The nanobody covers a surface of strands and loops on a dirigent protein from the grass family, Poaceae, including a proline-rich stretch near the start of the target chain. All structures and changes in binding described here come from computation, and none has been checked by experiment.

Target sequence, possibly a single domain: MHLHQFPALPGVPNRNEYGVINSTEPIGFGQMYVHDWFLTTGSNANENVVGRLQGFHLQAGQTTTSWYMAHTMVFSDGSFAGSTIEVFGLFGVKPNGQWSITGGTGTFASAHGTIKFTNSQSSTATDDIRELDIHVFHTPEAVV

Starting nanobody: EVQLVESGGGLVQAGGSLRLSCVASGISSDYYIQAWYRQPPGNERDWVATIYREYTFPADSVKGRFTVSRDNAKNTLYLQMNSLEPEDTATYYCWDHEYGIWGQGTLVTVSS

The predicted pose of the binder on its target:
Amino acid sequence: MHLHQFPALPGVPNRNEYGVINSTEPIGFGQMYVHDWFLTTGSNANENVVGRLQGFHLQAGQTTTSWYMAHTMVFSDGSFAGSTIEVFGLFGVKPNGQWSITGGTGTFASAHGTIKFTNSQSSTATDDIRELDIHVFHTPEAVV
Amino acid sequence: EVQLVESGGGLVQAGGSLRLSCVASGISSDYYIQAWYRQPPGNERDWVATIYREYTFPADSVKGRFTVSRDNAKNTLYLQMNSLEPEDTATYYCWDHEYGIWGQGTLVTVSS
């Protein structure tokens, strides 16, 4: 899956994130954005959207930059439509990283696992693309 | 603390050039959206140009005349202004998106 971040660039329209707290602390400690990032199966932003990562990211480091992500992955297409997974972790300038899956709803009730992400070479000036490798584990619950 | 300090403003004749500098302190290179704005006398502050990583985004009114760049080793943002017109007369400000802060401004006056 490919995640599309449209950074909040001044003067550039159609961004999918917004700065809600502008920090005056050293290195931006406490800077916060809300985001509504979308997912496609291929790298092209014009493909059908299959899900969204909706939440926030904030700079939580006092001595080095440490962008913390908290968002819900909401599936909008296919057999998982209406199900969610809960995702937390660090985000940075590193080409590779991981997020933790700590829960879910619908099909993904009891979910846990990891999301590995890498920067895509398909990124553009206005679309920061991450390739996601999603490893979700869940136990189907008994219907009573 | 994060501070932005602009310099390089002055008086220039129409058709001339200036280069503005904005020196930043306390800025991390990890998240680096910066912009130039300007405030013409008696008017509101207008967006001029944005830089994000290696990408630049000029406003239509300055496209082809102004070039934004930066030197990460010096924590310095630049605005190269060519083919200056009297309408470019303004106080020019740098802005850091990550910290939401402005510099003090540097005055550019373009005489006809």
């Amino acid at each position: 899956m490919h995640l599309h971040q449209f950074p909040a660039l001044p003067g550039v329209p159609n961004r999918n994130e917004y700065g809600v707290i502008n920090s005056t602390e050293p290195i931006g400690f406490g800077q916060m954005y809300v985001h509504d990032w979308f997912l496609t199966t291929g790298s092209n932003a014009n493909e059908n959207v299959v899900g969204r990562l909706q939440g926030f990211h904030l700079q939580a480091g006092q001595t080095t930059t440490s962008w913390y992500m908290a968002h819900t992955m909401v599936f909008s297409d296919g057999s998982f439509a209406g199900s969610t997974i809960e995702v937390f972790g660090l985000f940075g300038v590193k080409p590779n990283g991981q997020w933790s899956i700590t829960g879910g709803t619908g099909t993904f009730a009891s979910a846990h696992g990891t999301i590995k992400f890498t920067n895509s070479q398909s990124s553009t000036a206005t679309d920061d693309i991450r390739e996601l490798d999603i490893h979700v584990f869940h136990t189907p619950e008994a219907v009573v | 603390e994060v501070q932005l300090v602009e310099s390089g403003g002055g008086l220039v004749q129409a058709g001339g050039s200036l280069r503005l500098s904005c020196v930043a302190s306390g800025i991390s290179s990890d998240y680096y959206i910066q912009a130039w704005y300007r405030q013409p006398p008696g008017n509101e502050r207008d967006w001029v140009a944005t830089i994000y990583r290696e990408y630049t985004f000029p406003a239509d009114s300055v496209k082809g005349r102004f070039t934004v760049s930066r030197d990460n080793a010096k924590n310095t943002l630049y605005l190269q202004m060519n083919s200056l017109e009297p309408e470019d007369t303004a106080t020019y400000y740098c802005w850091d998106h990550e910290y939401g802060i402005w510099g003090q401004g540097t005055l550019v006056t373009v005489s006809s």

Residues are numbered sequentially along each chain, not by an antibody scheme. Each variant is made from, and compared with, the best design so far, called the reference.

Q: What does T50V do in the binder's CDR2?

A: Predicted binding is weaker. Thr50 hydrogen-bonds to the backbone of target Pro10, and the variant cannot be placed reliably on the target. Valine has a similar shape but no hydroxyl, so that bond may matter in the starting pose.

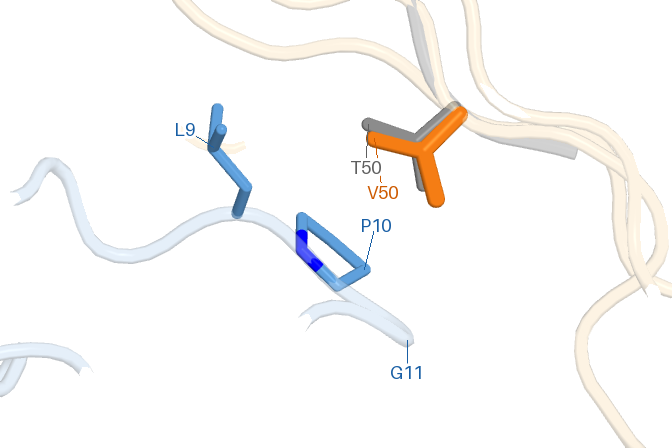
T50V overlaid on the earlier pose, with the old side chain gray, the new one orange, and target Leu9, Pro10 and Gly11 blue. Throughout, dashed lines are the polar contacts of just the one model drawn; a bond that most other predictions lack is treated as absent in the text.

Q: What about R53G, also in CDR2?

A: The modelled interaction gets weaker. Arg53 forms a salt bridge with target Asp128, which glycine cannot do. The variant's pose is uncertain, so the missing charge pair is only a plausible cause.

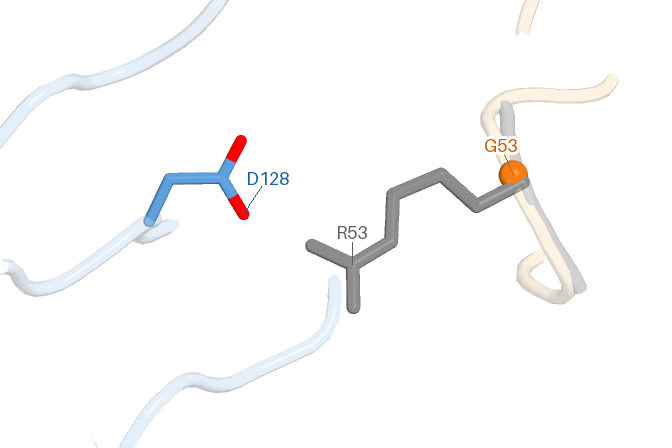
R53G overlaid on the earlier pose, beside target Asp128.

Q: How do Y31D, F57S and Y99H fare together?

A: Predicted binding weakens. In the reference, Tyr31 (CDR1) has no lasting contact, Phe57 (CDR2) lies against target Leu9, Val12, Ala125 and Thr126, and Tyr99 (CDR3) touches target Ile27 and Gly28, bonding to the Ile27 backbone. No dependable pose emerges, and no single edit can be blamed.

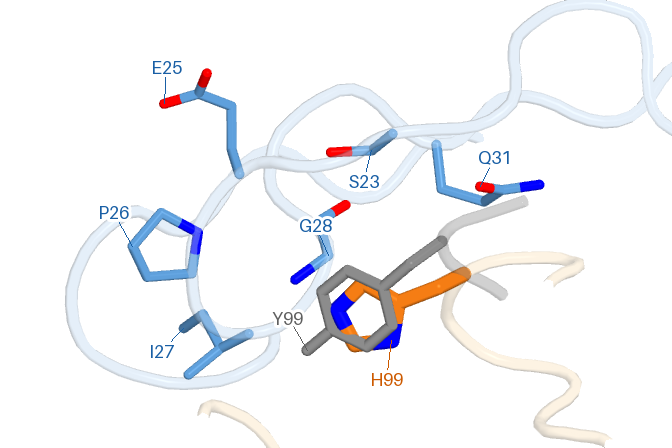
Y99H with target Ser23, Ile27, Gly28 and nearby residues.

Q: What follows from H97Y in CDR3?

A: Predicted binding is stronger, and this variant becomes the reference. His97 touches target Ala8 and Tyr33 and hydrogen-bonds to the latter. Tyr97 stays against Tyr33, bonds to it through its own backbone, and adds hydrogen bonds to target Glu17 and His57. The longer side chain probably brings a hydroxyl within reach of these polar partners.

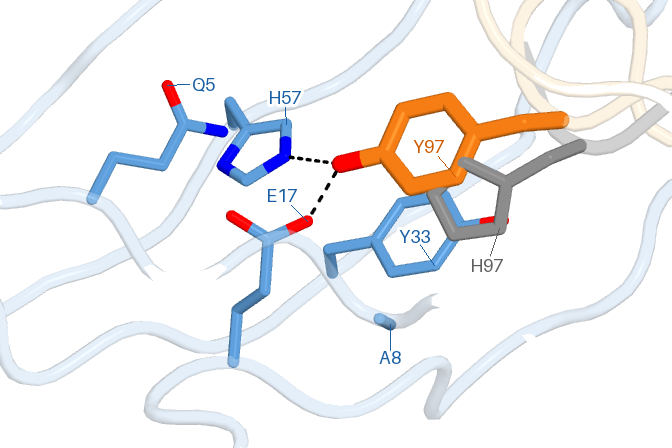
H97Y near target Glu17, Tyr33 and His57, with the old binder overlaid on the new pose.

Q: What happens when Y32N, E98V and Y99H are combined?

A: The modelled interaction gets much stronger, and all three edits carry forward. In CDR1, Tyr32 touches target Pro7 and bonds to Asp128, whereas Asn32 has no stable partner. In CDR3, Glu98 contacts target Thr65 and Trp67, while Val98 only grazes Ile27, Gly28 and Gln31. His99 keeps the tyrosine's contact with target Ile27 but not Gly28. These mostly lost contacts do not explain the gain, and the edits' shares cannot be separated.

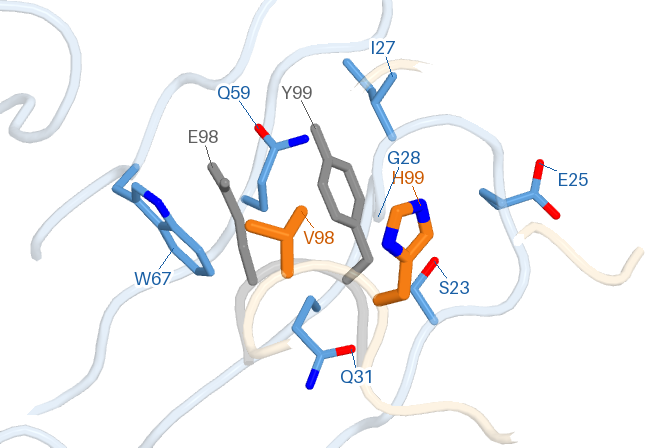
Y99H and E98V near target Ile27, Gly28 and Trp67, with the old binder overlaid on the new pose.

Q: What is the effect of F57D in CDR2?

A: Predicted binding strengthens, making this the new reference. Phe57 rests on target Leu9, Val12, Ala125 and Thr126. Asp57 still touches Ala125 and hydrogen-bonds to target Thr124 and the backbone of Ala125 and Thr126. A carboxylate probably suits this loop because it can accept bonds from backbone NH groups. Elsewhere, binder Tyr31 gains a bond to the backbone of target Val93, while binder Ala35 loses its contact with target Pro10 and Trp47 its bond to it.

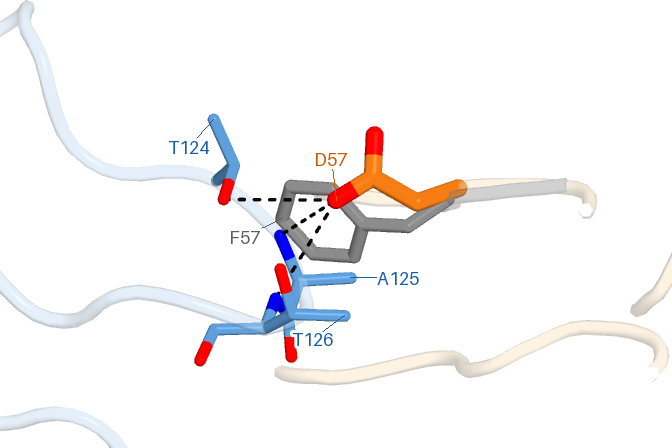
F57D beside target Thr124, Ala125 and Thr126, with the old binder overlaid on the new pose.

Q: How does Y97F compare?

A: Predicted binding is much weaker. Tyr97 now sits among target Pro7, Glu17, Tyr33 and Trp67, bonding to Glu17, His57 and Tyr33. Phe97 touches Pro7, Ala8 and Tyr33 but makes none of those bonds. Only the hydroxyl has been removed, which suggests that a ring alone is not enough here.

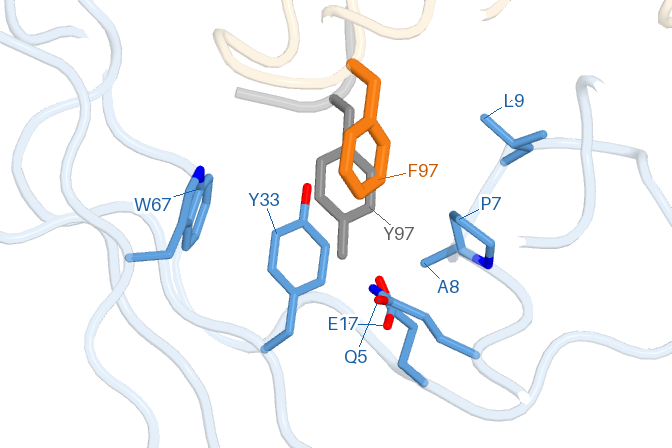
Y97F among target Pro7, Ala8, Glu17, Tyr33 and Trp67.

Q: What comes of I33V, D57N and V98I together?

A: The modelled interaction becomes far weaker. In the reference, Ile33 (CDR1) touches target Pro7, Asp57 bonds to the target's Thr124 loop, and Val98 touches target Ile27. Though chemically modest, the edits leave no trustworthy pose. Losing the aspartate's charge could contribute, but that edit is not tested alone.

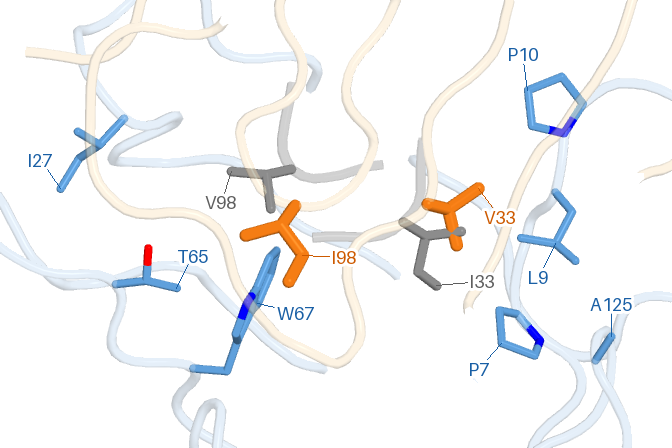
V98I and I33V with target Pro7, Ile27 and surrounding residues.

Q: And T50I?

A: Predicted binding is essentially unchanged, and the reference stays. Thr50 and Ile50 both lie against target Leu9 and Ala125, though binder Trp47 loses contact with target Thr126. In this reference Thr50 no longer bonds to target Pro10, which may be why its hydroxyl is dispensable here, unlike with T50V.

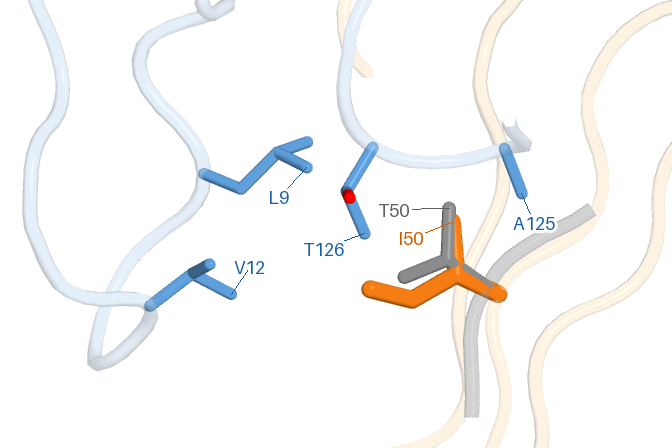
T50I with target Leu9, Val12, Ala125 and Thr126.

Q: What does H99M do in CDR3?

A: It makes the modelled interaction weaker. His99 now nestles against target Ser23, Thr24, Ile27 and Gly28, with a backbone-to-backbone bond to Ser23 and hydrogen bonds to the backbone of Glu25 and Gly28. Met99 retains only the contact with Gly28. This loop's exposed backbone appears to prefer a compact polar ring to a flexible, nonpolar chain.

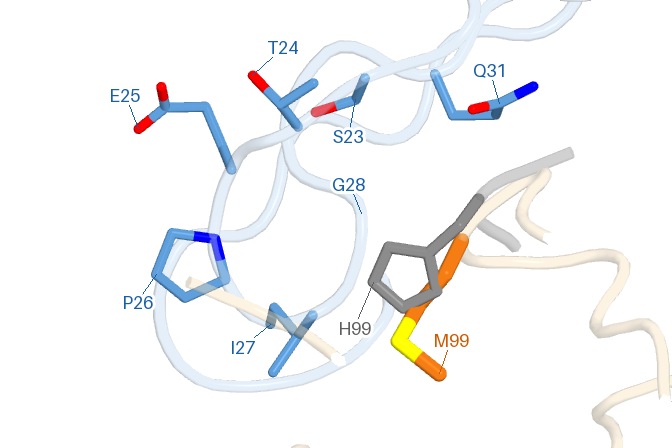
H99M beside the target loop from Ser23 to Gly28.

Q: How about Y31Q, I33M and Y97I as a set?

A: Predicted binding is far weaker. Binder Tyr31 lies along target Val93, Lys94 and Pro95, but Gln31 touches only Val93 and loses the bond to its backbone. Met33 adds target Leu9 and Thr126 to the Pro7 contact of Ile33. Ile97 holds on to target Tyr33 alone, giving up the bonds to Glu17 and His57. That echoes Y97F, although any of the three edits may contribute.

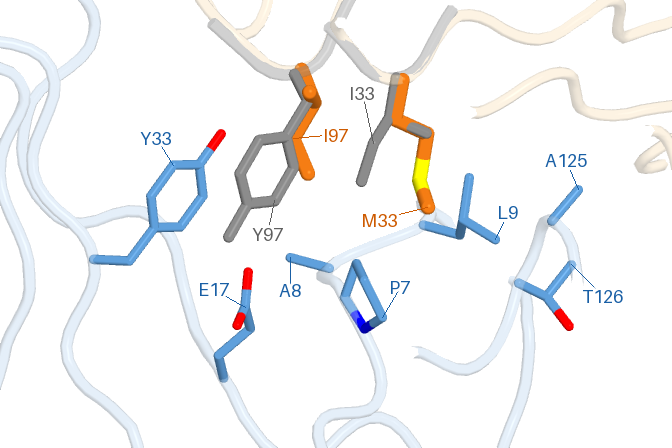
Y97I and I33M near target Pro7, Leu9, Glu17 and Tyr33.

Q: What happens with Y97D?

A: The modelled interaction gets much weaker, and the variant's placement is uncertain. Aspartate is probably too short to reproduce the tyrosine's bonds to target Glu17 and His57. It also lacks a ring to set against target Tyr33 and Trp67, and Glu17 may repel it.

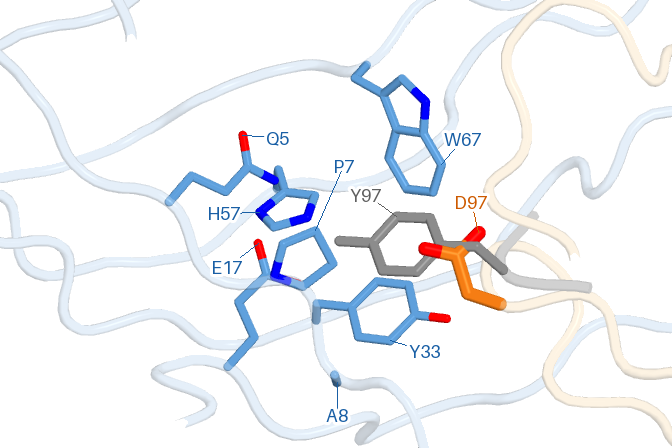
Y97D overlaid on the earlier pose, near target Glu17, Tyr33, His57 and Trp67.

Q: How does R53M fare in CDR2?

A: Predicted binding is weaker. Arg53 now hydrogen-bonds to target Asn119, close to the like charge of target Arg130. Met53 removes that charge and touches target Pro95 and Asn119, but forms no hydrogen bond. Binder Val2 and Tyr31 lose bonds too. Together with R53G, this suggests that arginine's polar tip is useful despite its present neighbour.

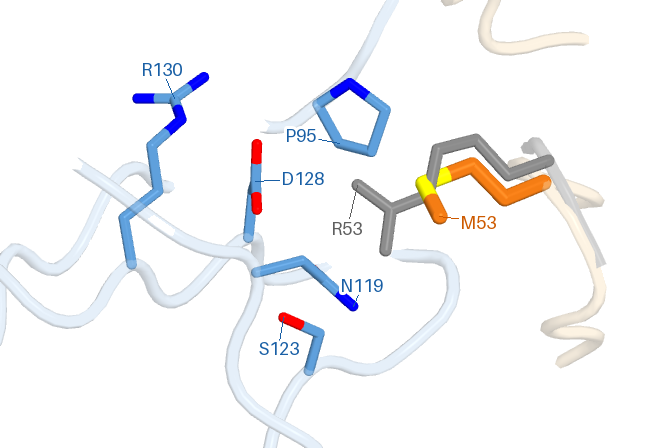
R53M near target Pro95, Asn119 and Arg130.

Q: What does Y55H change in CDR2?

A: The modelled interaction weakens. Both rings lie against target Ser123, Thr124 and Ala125, but Tyr55 bonds to target Asn119, whereas His55 bonds to the Ser123 backbone. Tyrosine's longer reach may matter, though the variant also loses binder Val2's contacts with target Thr24.

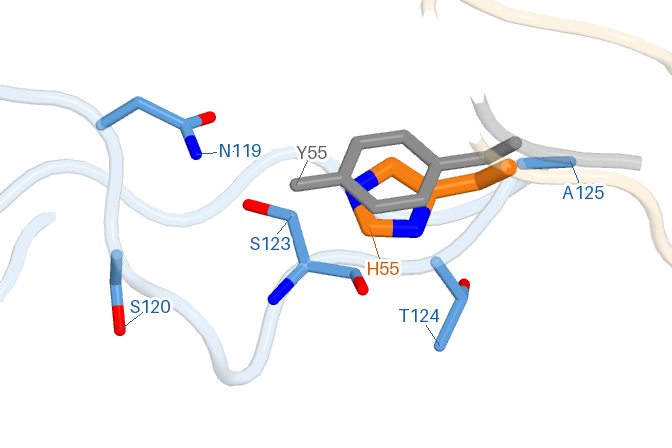
Y55H with target Asn119, Ser123, Thr124 and Ala125.

Q: What results from T50W, Y97F and G100R together?

A: Predicted binding is much weaker, with no credible pose. In the reference, Thr50 touches target Leu9 and Ala125, Tyr97 bonds to target Glu17 and His57, and the backbone of Gly100 (CDR3) bonds to target Asn22. Y97F is costly by itself, so any crowding by tryptophan or arginine remains conjecture.

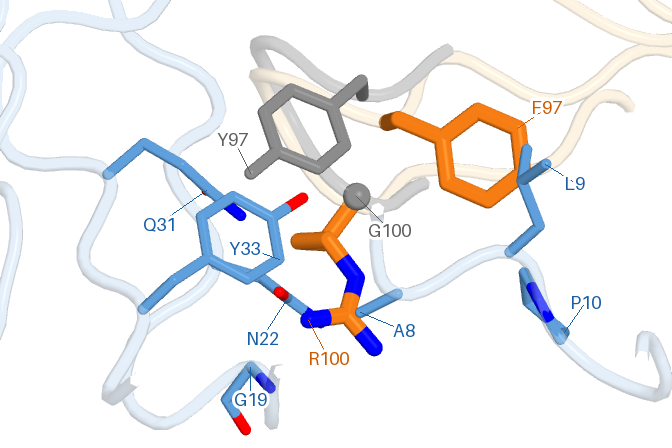
Y97F and G100R overlaid on the earlier pose, near target Asn22 and Tyr33.

The best design overall carries Y32N, F57D, H97Y, E98V and Y99H. Its predicted binding is much stronger than that of the starting nanobody, and its interface is modelled with confidence.

Final nanobody: EVQLVESGGGLVQAGGSLRLSCVASGISSDYNIQAWYRQPPGNERDWVATIYREYTDPADSVKGRFTVSRDNAKNTLYLQMNSLEPEDTATYYCWDYVHGIWGQGTLVTVSS

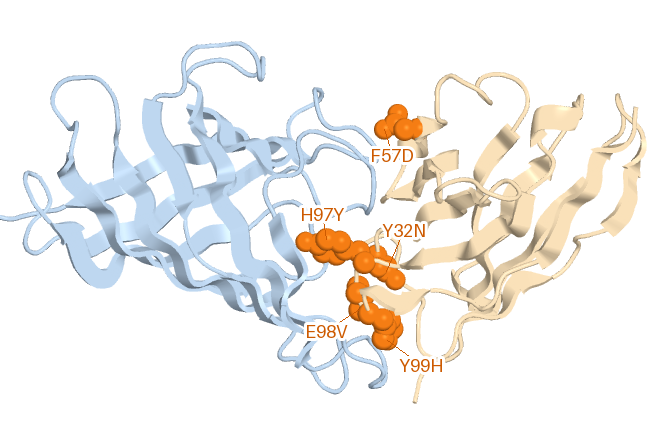
The whole final complex, with the target pale blue, the binder pale orange, and side chains that differ from the start as orange spheres.

For this target, the predictions favor side chains that combine close fit with well-placed hydrogen bonds. The clearest case is tyrosine at binder position 97, with its ring against target Tyr33 and Trp67 and its hydroxyl available to Glu17 and His57. Histidine at 99 and aspartate at 57 engage the exposed backbone of the target's Glu25 and Ala125 loops, respectively. Arginine at 53 and tyrosine at 55 both reach target Asn119. In the final pose, position 50 accepts either threonine or isoleucine against target Leu9 and Ala125. Asn32 and Val98 belong to the best design, but their individual worth is unknown.

The predictions argue against removing the hydroxyl or ring at 97, putting methionine in place of the polar side chains at 53 and 99, and shortening the reach of 55.